Student: The target is the SCP2 domain-containing protein from Actinomycetes, with this sequence: MAESVSELLRRSVRQLETEVPDSYRHTLDALGPLAVALSVDGERFSLSGGDRLVVTDGEPADAAVSITTSRATMLDVLDAHVALTDAVEAGAVEVRGSLEHVLRAHDTLRAYVHAATRAPSHHGLLDALRAS
The starting binder is an 80-residue minibinder: SSEEFEKALEKADKKFEKFVKKYKAKKDDDDDDDDDEDEELIMILAAFFLFLIIFFYLLFGGGDGGEFAKALLDILDNLA

Predicted starting complex, target first:
Amino acid sequence: MAESVSELLRRSVRQLETEVPDSYRHTLDALGPLAVALSVDGERFSLSGGDRLVVTDGEPADAAVSITTSRATMLDVLDAHVALTDAVEAGAVEVRGSLEHVLRAHDTLRAYVHAATRAPSHHGLLDALRAS
Amino acid sequence: SSEEFEKALEKADKKFEKFVKKYKAKKDDDDDDDDDEDEELIMILAAFFLFLIIFFYLLFGGGDGGEFAKALLDILDNLA
């Protein structure tokens, strides 16, 4: 893969803002004041709000929610090598934060996923879904 | 298909809401010290992780969308 996860996310965010501004704003409102940190295979970045959704590289100082996982774990779950709940219990995905913040992060994630399904720039992904 | 994917998303939303409701209901009746409370929290986190997998799939443009949607539905059916 030639592009980092944070660069892919930054591009996706720009595309959503341009192509589906109402859905983008809904996602931004759902995130509110939270900063959500992710670490995927050691690559660290965060998503935060304000006037815009901002993707920041590196370790956030004050993230309300921190998520650590790996590509291998996600693939093992999709390939049915590991049950989803077993992966959580084993700590293969780690979520740190209050339940309140995790629930808000989930609402943001849901809003983002729905926005992406409406955006033409993400239709290459949706075309693969349709062709199946 | 996109319809199968939308169905999987809706089902994931419903599972998440169900687990949150169960967790909150157990907290209101909090005289029970068994391991069942941890199970509801694990189910909430599992549903959250499932949405995270969907999120990354949309970013990376994974393989066969029909197989992906089918895998999601199978995972959701196995969440008790």
What does the site look like?

Tutor: It is a mostly greasy surface built from target helices and strands, with leucines, valines, Met74 and Tyr112. Polar and charged residues dot it, among them Thr69, Thr85, Glu89, His106, Asp107, Arg110 and Thr117. The binder's helix 1 lies near Arg110 and Leu99, its long helix 2 supplies most of the buried side chains, and helix 3 touches Val77, Leu78 and Leu84. Every structure and every effect on binding here is a model's reasonable guess, not a measurement.

Student: The first variant combines three changes: Glu6 to Tyr in helix 1, and Phe48 to Ser and Phe60 to Leu in helix 2. Glu6 only grazes target Thr117, Phe48 packs against Ile67, Val95, His106 and Leu109, and Phe60 covers Leu8. What happens?

Tutor: Predicted affinity is essentially unchanged, so the starting design remains the parent. Ser48 loses the greasy packing but hydrogen-bonds to His106, which may offset part of the loss. Tyr6 and Leu60 make only light contact with Thr117 and Leu8.

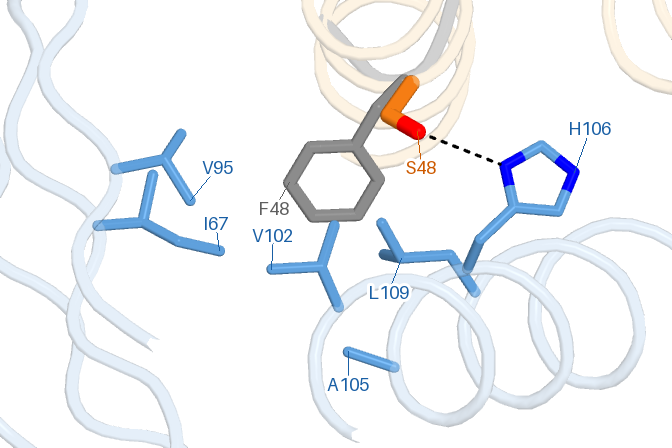
Phe48 to Ser, with the old side chain in gray, the new one in orange and target residues, including His106 and Leu109, in blue. Dashes in these pictures mark polar contacts in a single prediction; only those that persist from model to model count as bonds in the text.

Student: Next, a single change in the loop after helix 2: Gly61 to Ile. The glycine has no steady contact with the target. Does that make it free to vary?

Tutor: No. The change is predicted to be severely damaging, and the parent stays. The model no longer places the complex with confidence, so there are no new contacts to read. Isoleucine is bulkier and less flexible than glycine, which may not suit this loop.

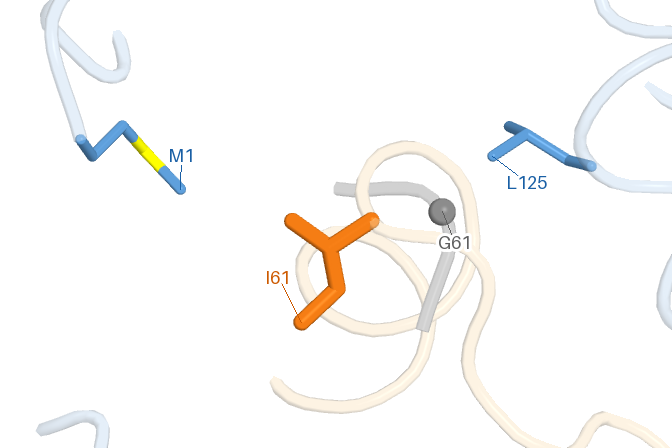
Gly61 to Ile laid onto the earlier design's pose, with target residues Met1 and Leu125.

Student: Now three helix 2 changes together: Phe49 to Pro, Leu50 to Ala and Phe55 to Tyr. Phe49 fills a pocket formed by Thr69, Thr73, Met74, Leu84 and Val93, Leu50 brushes Leu84, and Phe55 packs on Leu9, Leu109 and Tyr112.

Tutor: This variant ranks far lower than the parent, which is kept. The predicted pose is too uncertain to give contacts. Proline tends to break helices, so it is a natural suspect, but the three effects cannot be separated.

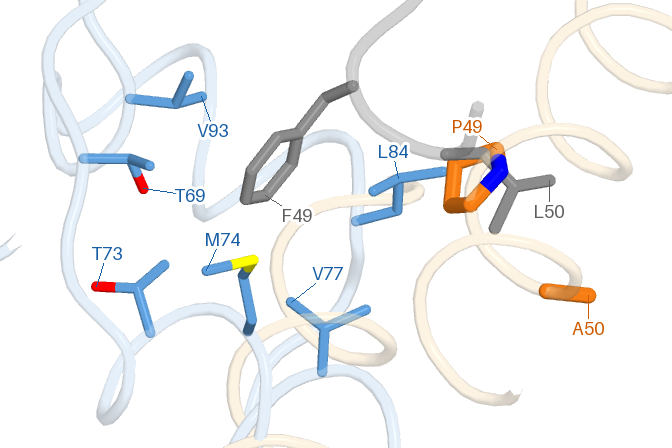
Phe49 to Pro and Leu50 to Ala laid onto the earlier design's pose, near target Thr69, Met74 and Leu84.

Student: What about Asp13 to Leu in helix 1, with Phe48 to Pro and Leu59 to Arg in helix 2? Asp13 forms a salt bridge with target Arg110, Phe48 has the packing described before, and Leu59 sits on Leu9.

Tutor: A large predicted loss; the parent does not change. Again the complex has no trustworthy placement. The variant gives up a charge pair, puts proline in a helix and sets a charge where leucine met leucine. Any of these could contribute.

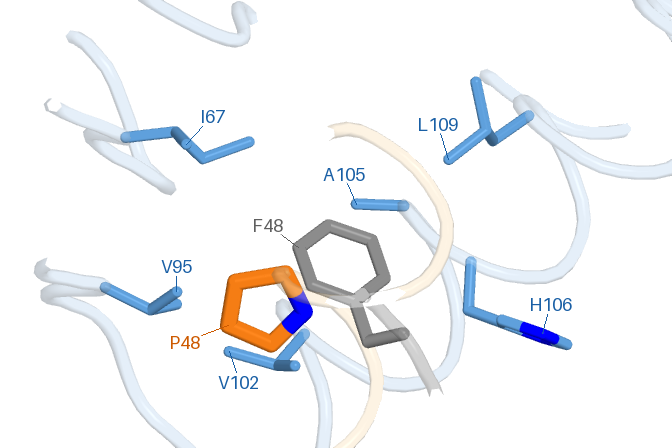
Phe48 to Pro laid onto the earlier design's pose, near target Ile67, Val95, His106 and Leu109.

Student: The next variant has Tyr23 to Trp in helix 1, plus Phe51 to Tyr and Phe56 to Ala in helix 2. Tyr23 packs on Leu99, Phe51 on His106, Leu109 and Arg110, and Phe56 on Leu38, Val40 and Met74.

Tutor: As a set, these are predicted to be tolerated, with no real shift in rank, so the parent stays. Trp23 and Tyr51 keep the old contacts, as one large aromatic replaces another. Ala56 is too small to hold more than Met74, while the binder's Leu41 newly reaches Leu99.

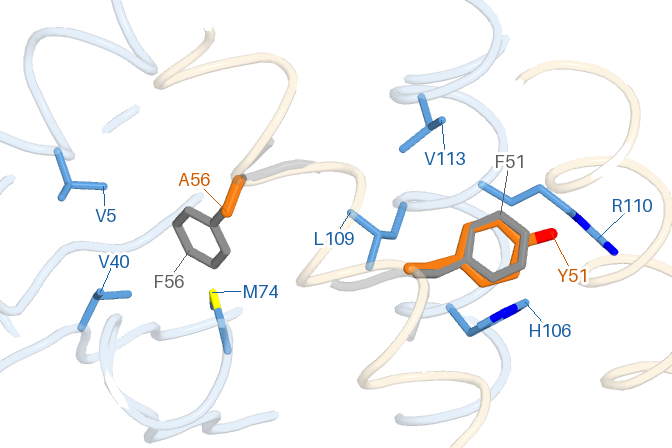
Phe51 to Tyr and Phe56 to Ala, with target Val40, Met74, His106 and Arg110.

Student: Then Asp13 to Trp, Phe48 to Ser and Leu72 to Pro. Asp13 pairs with Arg110, Phe48 packs around His106 and Leu109, and Leu72, in helix 3, lightly touches Leu78.

Tutor: Predicted affinity decreases sharply, and the parent holds. No contacts can be read with confidence. Serine at 48 was tolerated in an earlier set, so the lost Asp13 charge or the helix 3 proline may matter more here.

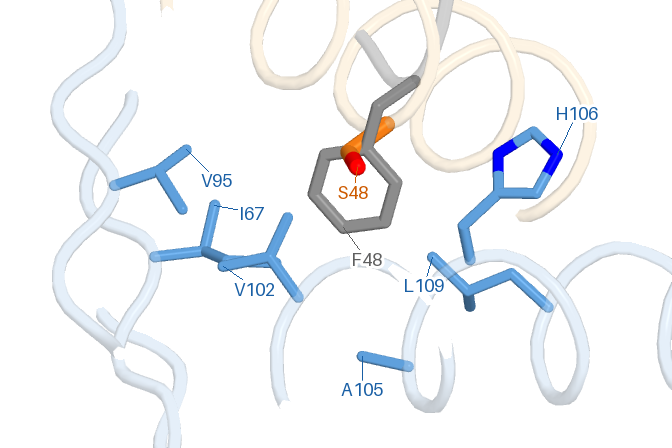
Phe48 to Ser, with target Ile67, Val95, His106 and Leu109.

Student: Try Tyr23 to Ile, Ile42 to Val and Phe55 to Asp. Tyr23 packs on Leu99, Ile42, near the start of helix 2, on Thr85 and Glu89, and Phe55 on Leu9, Leu109 and Tyr112.

Tutor: The set is predicted to impair binding badly, so the parent is retained. The interface is not confidently modelled. Asp55 would put a negative charge among greasy and aromatic neighbors, a likely though unproven cause.

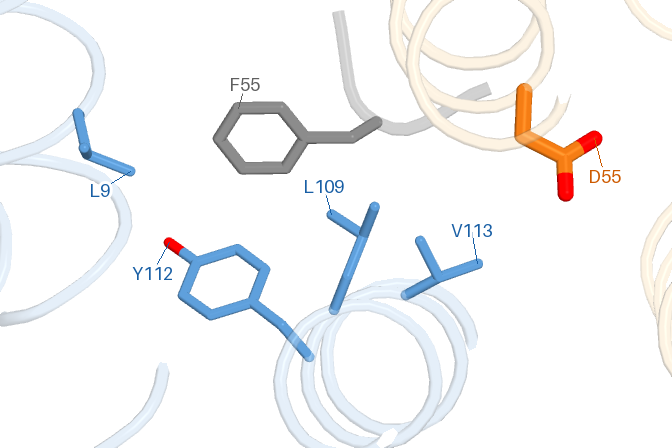
Phe55 to Asp laid onto the earlier design's pose, near target Leu9, Leu109 and Tyr112.

Student: And Glu6 to Lys, Asp13 to Leu and Ala46 to Arg? Glu6 grazes Thr117, Asp13 pairs with Arg110, and Ala46 in helix 2 nestles against Leu84 and Thr85.

Tutor: It ranks far below the parent, which stays in place. The model offers no reliable pose. Arg46 is long and charged where a small alanine fitted, and Leu13 cannot pair with Arg110; either might explain the result.

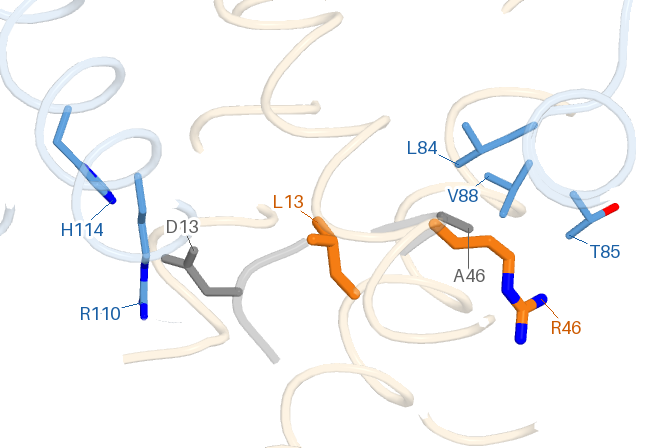
Ala46 to Arg and Asp13 to Leu, with target Leu84, Thr85 and Arg110.

Student: Next come Leu41 to Gln and Leu52 to Tyr in helix 2, with Gly65 to Ala at helix 3. Leu41 lightly touches Leu99, Leu52 packs on Leu109, and Gly65 skims Ala128 and Leu129.

Tutor: Another large predicted loss, and no new parent. The pose is unreliable, so contacts cannot explain it. Tyr52 is bulkier and more polar than leucine, which may fit poorly, but the blame cannot be assigned.

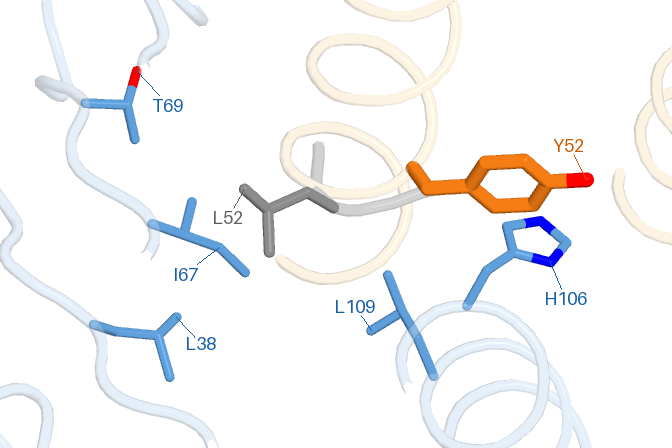
Leu52 to Tyr laid onto the earlier design's pose, near target His106 and Leu109.

Student: Here is a single change: Leu72 to Glu in helix 3. The leucine only skims target Leu78.

Tutor: It ranks lower, a plain predicted loss, and the parent stays. Glu72 has no steady contact with the target. Ala71 and Ile75 now pack on Leu78, but Phe51 loses Leu109. A charge is a poor match for leucine, which probably contributes.

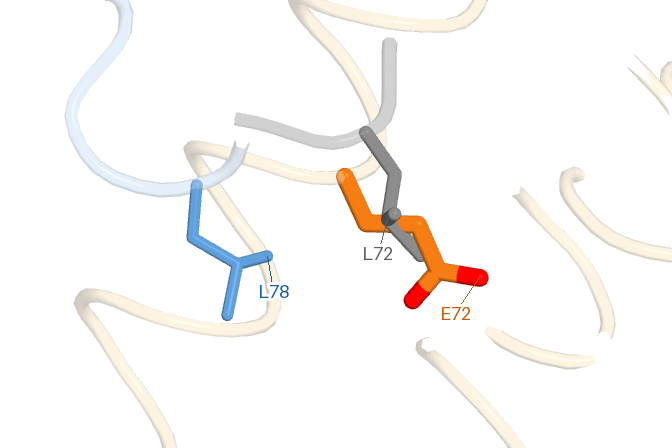
Leu72 to Glu, with target Leu78.

Student: Suppose Glu6 to Tyr is made alone. The glutamate makes only slight contact with Thr117.

Tutor: Predicted affinity increases, and this variant becomes the parent. Tyr6 now packs properly on Thr117. Its larger aromatic surface is a plausible reason, and here the gain belongs to this change alone.

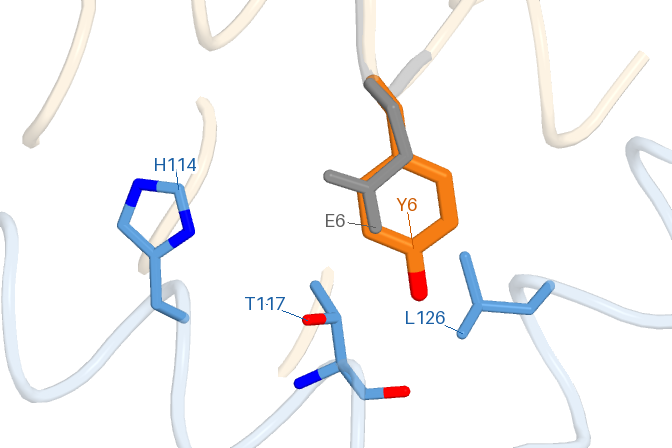
Glu6 to Tyr, with target His114, Thr117 and Leu126.

Student: On that parent, three more: Glu17 to Arg in helix 1, with Leu45 to Val and Phe49 to Tyr in helix 2. Glu17 makes a salt bridge with Arg110, Leu45 packs on Val88 and Val95, and Phe49 fills its Thr69–Met74 pocket.

Tutor: Together they give a predicted gain, and the set is carried forward. Arg17 now pairs with Asp107. Val45 keeps both valines. Tyr49 keeps the whole pocket and adds hydrogen bonds to Thr69 and to the backbone of Met74, so added polar bonding without lost packing may help. No single change can claim the gain.

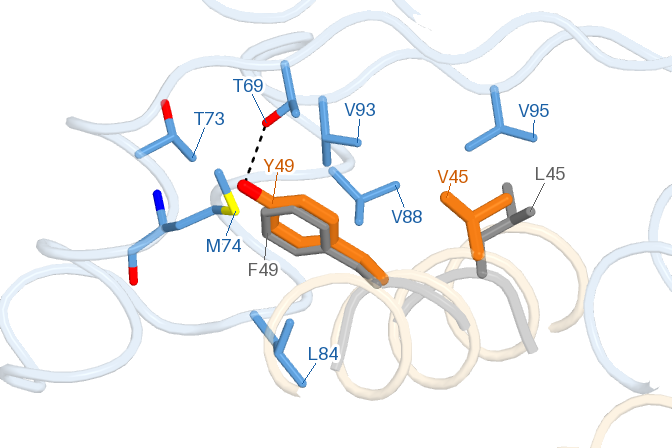
Phe49 to Tyr and Leu45 to Val, with target Thr69, Met74, Val88 and Val95.

Student: Now Ser2 to His at the start of helix 1, with Ile42 to Thr and Ile53 to Leu in helix 2. Ser2 skims Leu129 and Arg130, Ile42 packs on Thr85, Val88 and Glu89, and Ile53 on Met74, Val77 and Leu78.

Tutor: This is predicted to be highly damaging; the parent is unchanged. His2 packs on Leu126 and Arg130, but Thr42 loses Thr85, Leu53 loses Leu78, and Tyr49 loses its packing and hydrogen bond with Met74. Those losses seem modest for so large a drop, so the contacts explain it only partly.

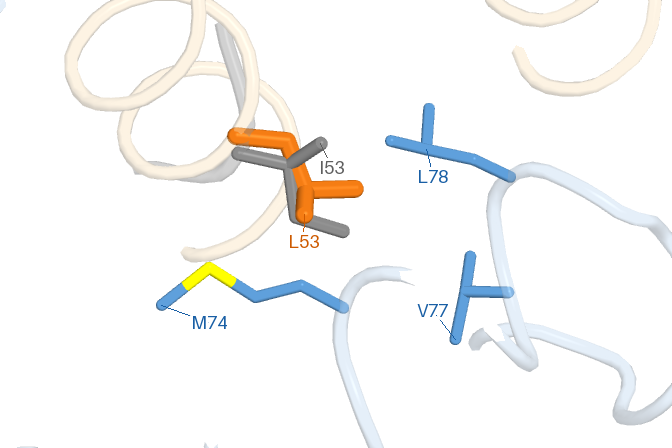
Ile53 to Leu, with target Met74, Val77 and Leu78.

Student: What if Ile42 to Thr comes instead with Phe51 to Thr and Leu58 to Val, all in helix 2? Phe51 packs on His106, Leu109, Arg110 and Val113, and Leu58 on Val113 and Leu125.

Tutor: The combination is predicted to be advantageous and becomes the parent. Thr42 keeps all its contacts. Thr51 keeps His106 and Leu109 but gives up Arg110 and Val113, while Val58 adds Ala116. Elsewhere, Leu9's backbone hydrogen-bonds to Arg110. Smaller side chains may simply fit better here, though their shares are unknown.

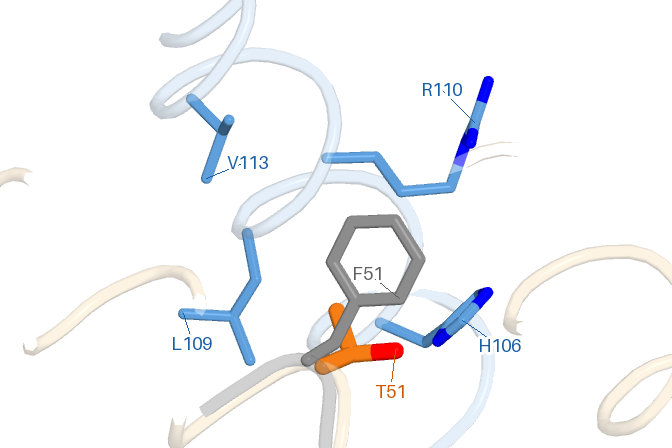
Phe51 to Thr, with target His106, Leu109, Arg110 and Val113.

Student: Next, Phe5 to Leu in helix 1, Phe60 to Leu at the end of helix 2 and Asp74 to Asn in helix 3. Phe5 packs on Val113 and Leu129, Phe60 on Val5 and Leu8, and Asp74 has no steady contact.

Tutor: The variant ranks lower, and the parent stands. Leu5 merely grazes Thr117, Leu60 merely grazes Leu8, and Asn74 still touches nothing steadily. Leucine offers less surface than phenylalanine, a likely part of the loss.

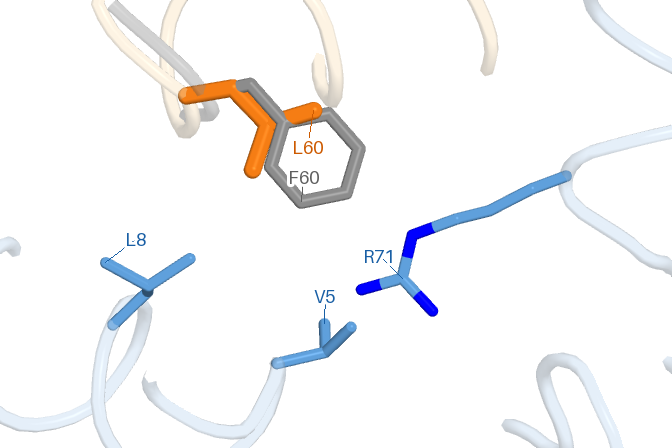
Phe60 to Leu, with target Val5, Leu8 and Arg71.

Student: Last, Lys27 to Leu in helix 1, with Asp38 to Arg and Ile53 to Leu in helix 2. The first two have no steady contact; Ile53 packs on Met74, Val77 and Leu78.

Tutor: The predicted ranking barely moves, so the parent remains. Leu27 and Arg38 still make no steady contact, and Leu53 gives up only Val77. The two residues are similar in size and greasiness, which fits the small effect.

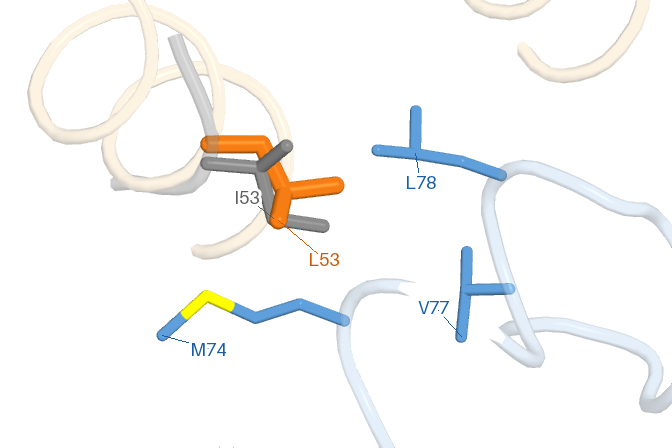
Ile53 to Leu, with target Met74, Val77 and Leu78.

Student: Which design is best overall?

Tutor: The one with Tyr6, Arg17, Thr42, Val45, Tyr49, Thr51 and Val58. It is predicted to rank far above the start, with a confidently modelled interface. Its sequence is: SSEEFYKALEKADKKFRKFVKKYKAKKDDDDDDDDDEDEELTMIVAAFYLTLIIFFYVLFGGGDGGEFAKALLDILDNLA

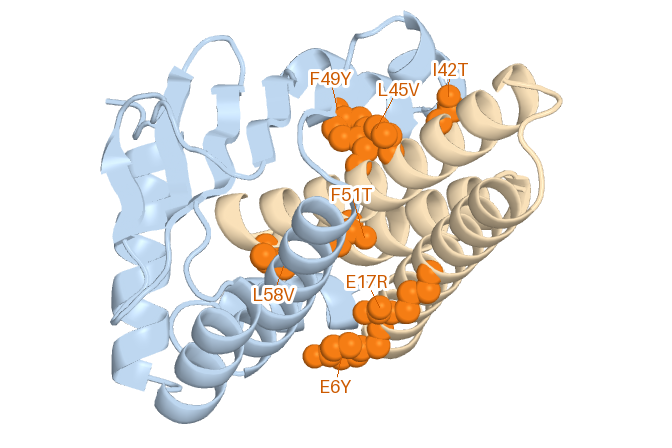
The whole final complex, with the target in pale blue, the binder in pale orange and the changed side chains as orange spheres.

Student: So what does this target want from a binder?

Tutor: The predictions favor a greasy helix 2 with a few well-placed polar groups. Position 49 calls for an aromatic that fills the Thr69–Met74 pocket, and tyrosine looks promising because it can also hydrogen-bond. Phe55, Leu52 and Leu59 are best left greasy, though their replacements were only tried in sets. Positions 42, 45, 51 and 58 accept smaller side chains, threonine or valine, in the right company. Position 53 suits isoleucine, with leucine sometimes tolerated.

In helix 1, Tyr6 against Thr117 is the clearest gain. Keep Asp13 facing Arg110, since every set that replaced it fell sharply, and pair Arg17 with Asp107. Phe5 and Phe60 probably earn their bulk.

Avoid isoleucine at Gly61 and glutamate at Leu72, both predicted to be harmful on their own. Be wary of proline within the helices and of charges at positions 46, 55 and 59; those warnings come from combined changes, so they are weaker.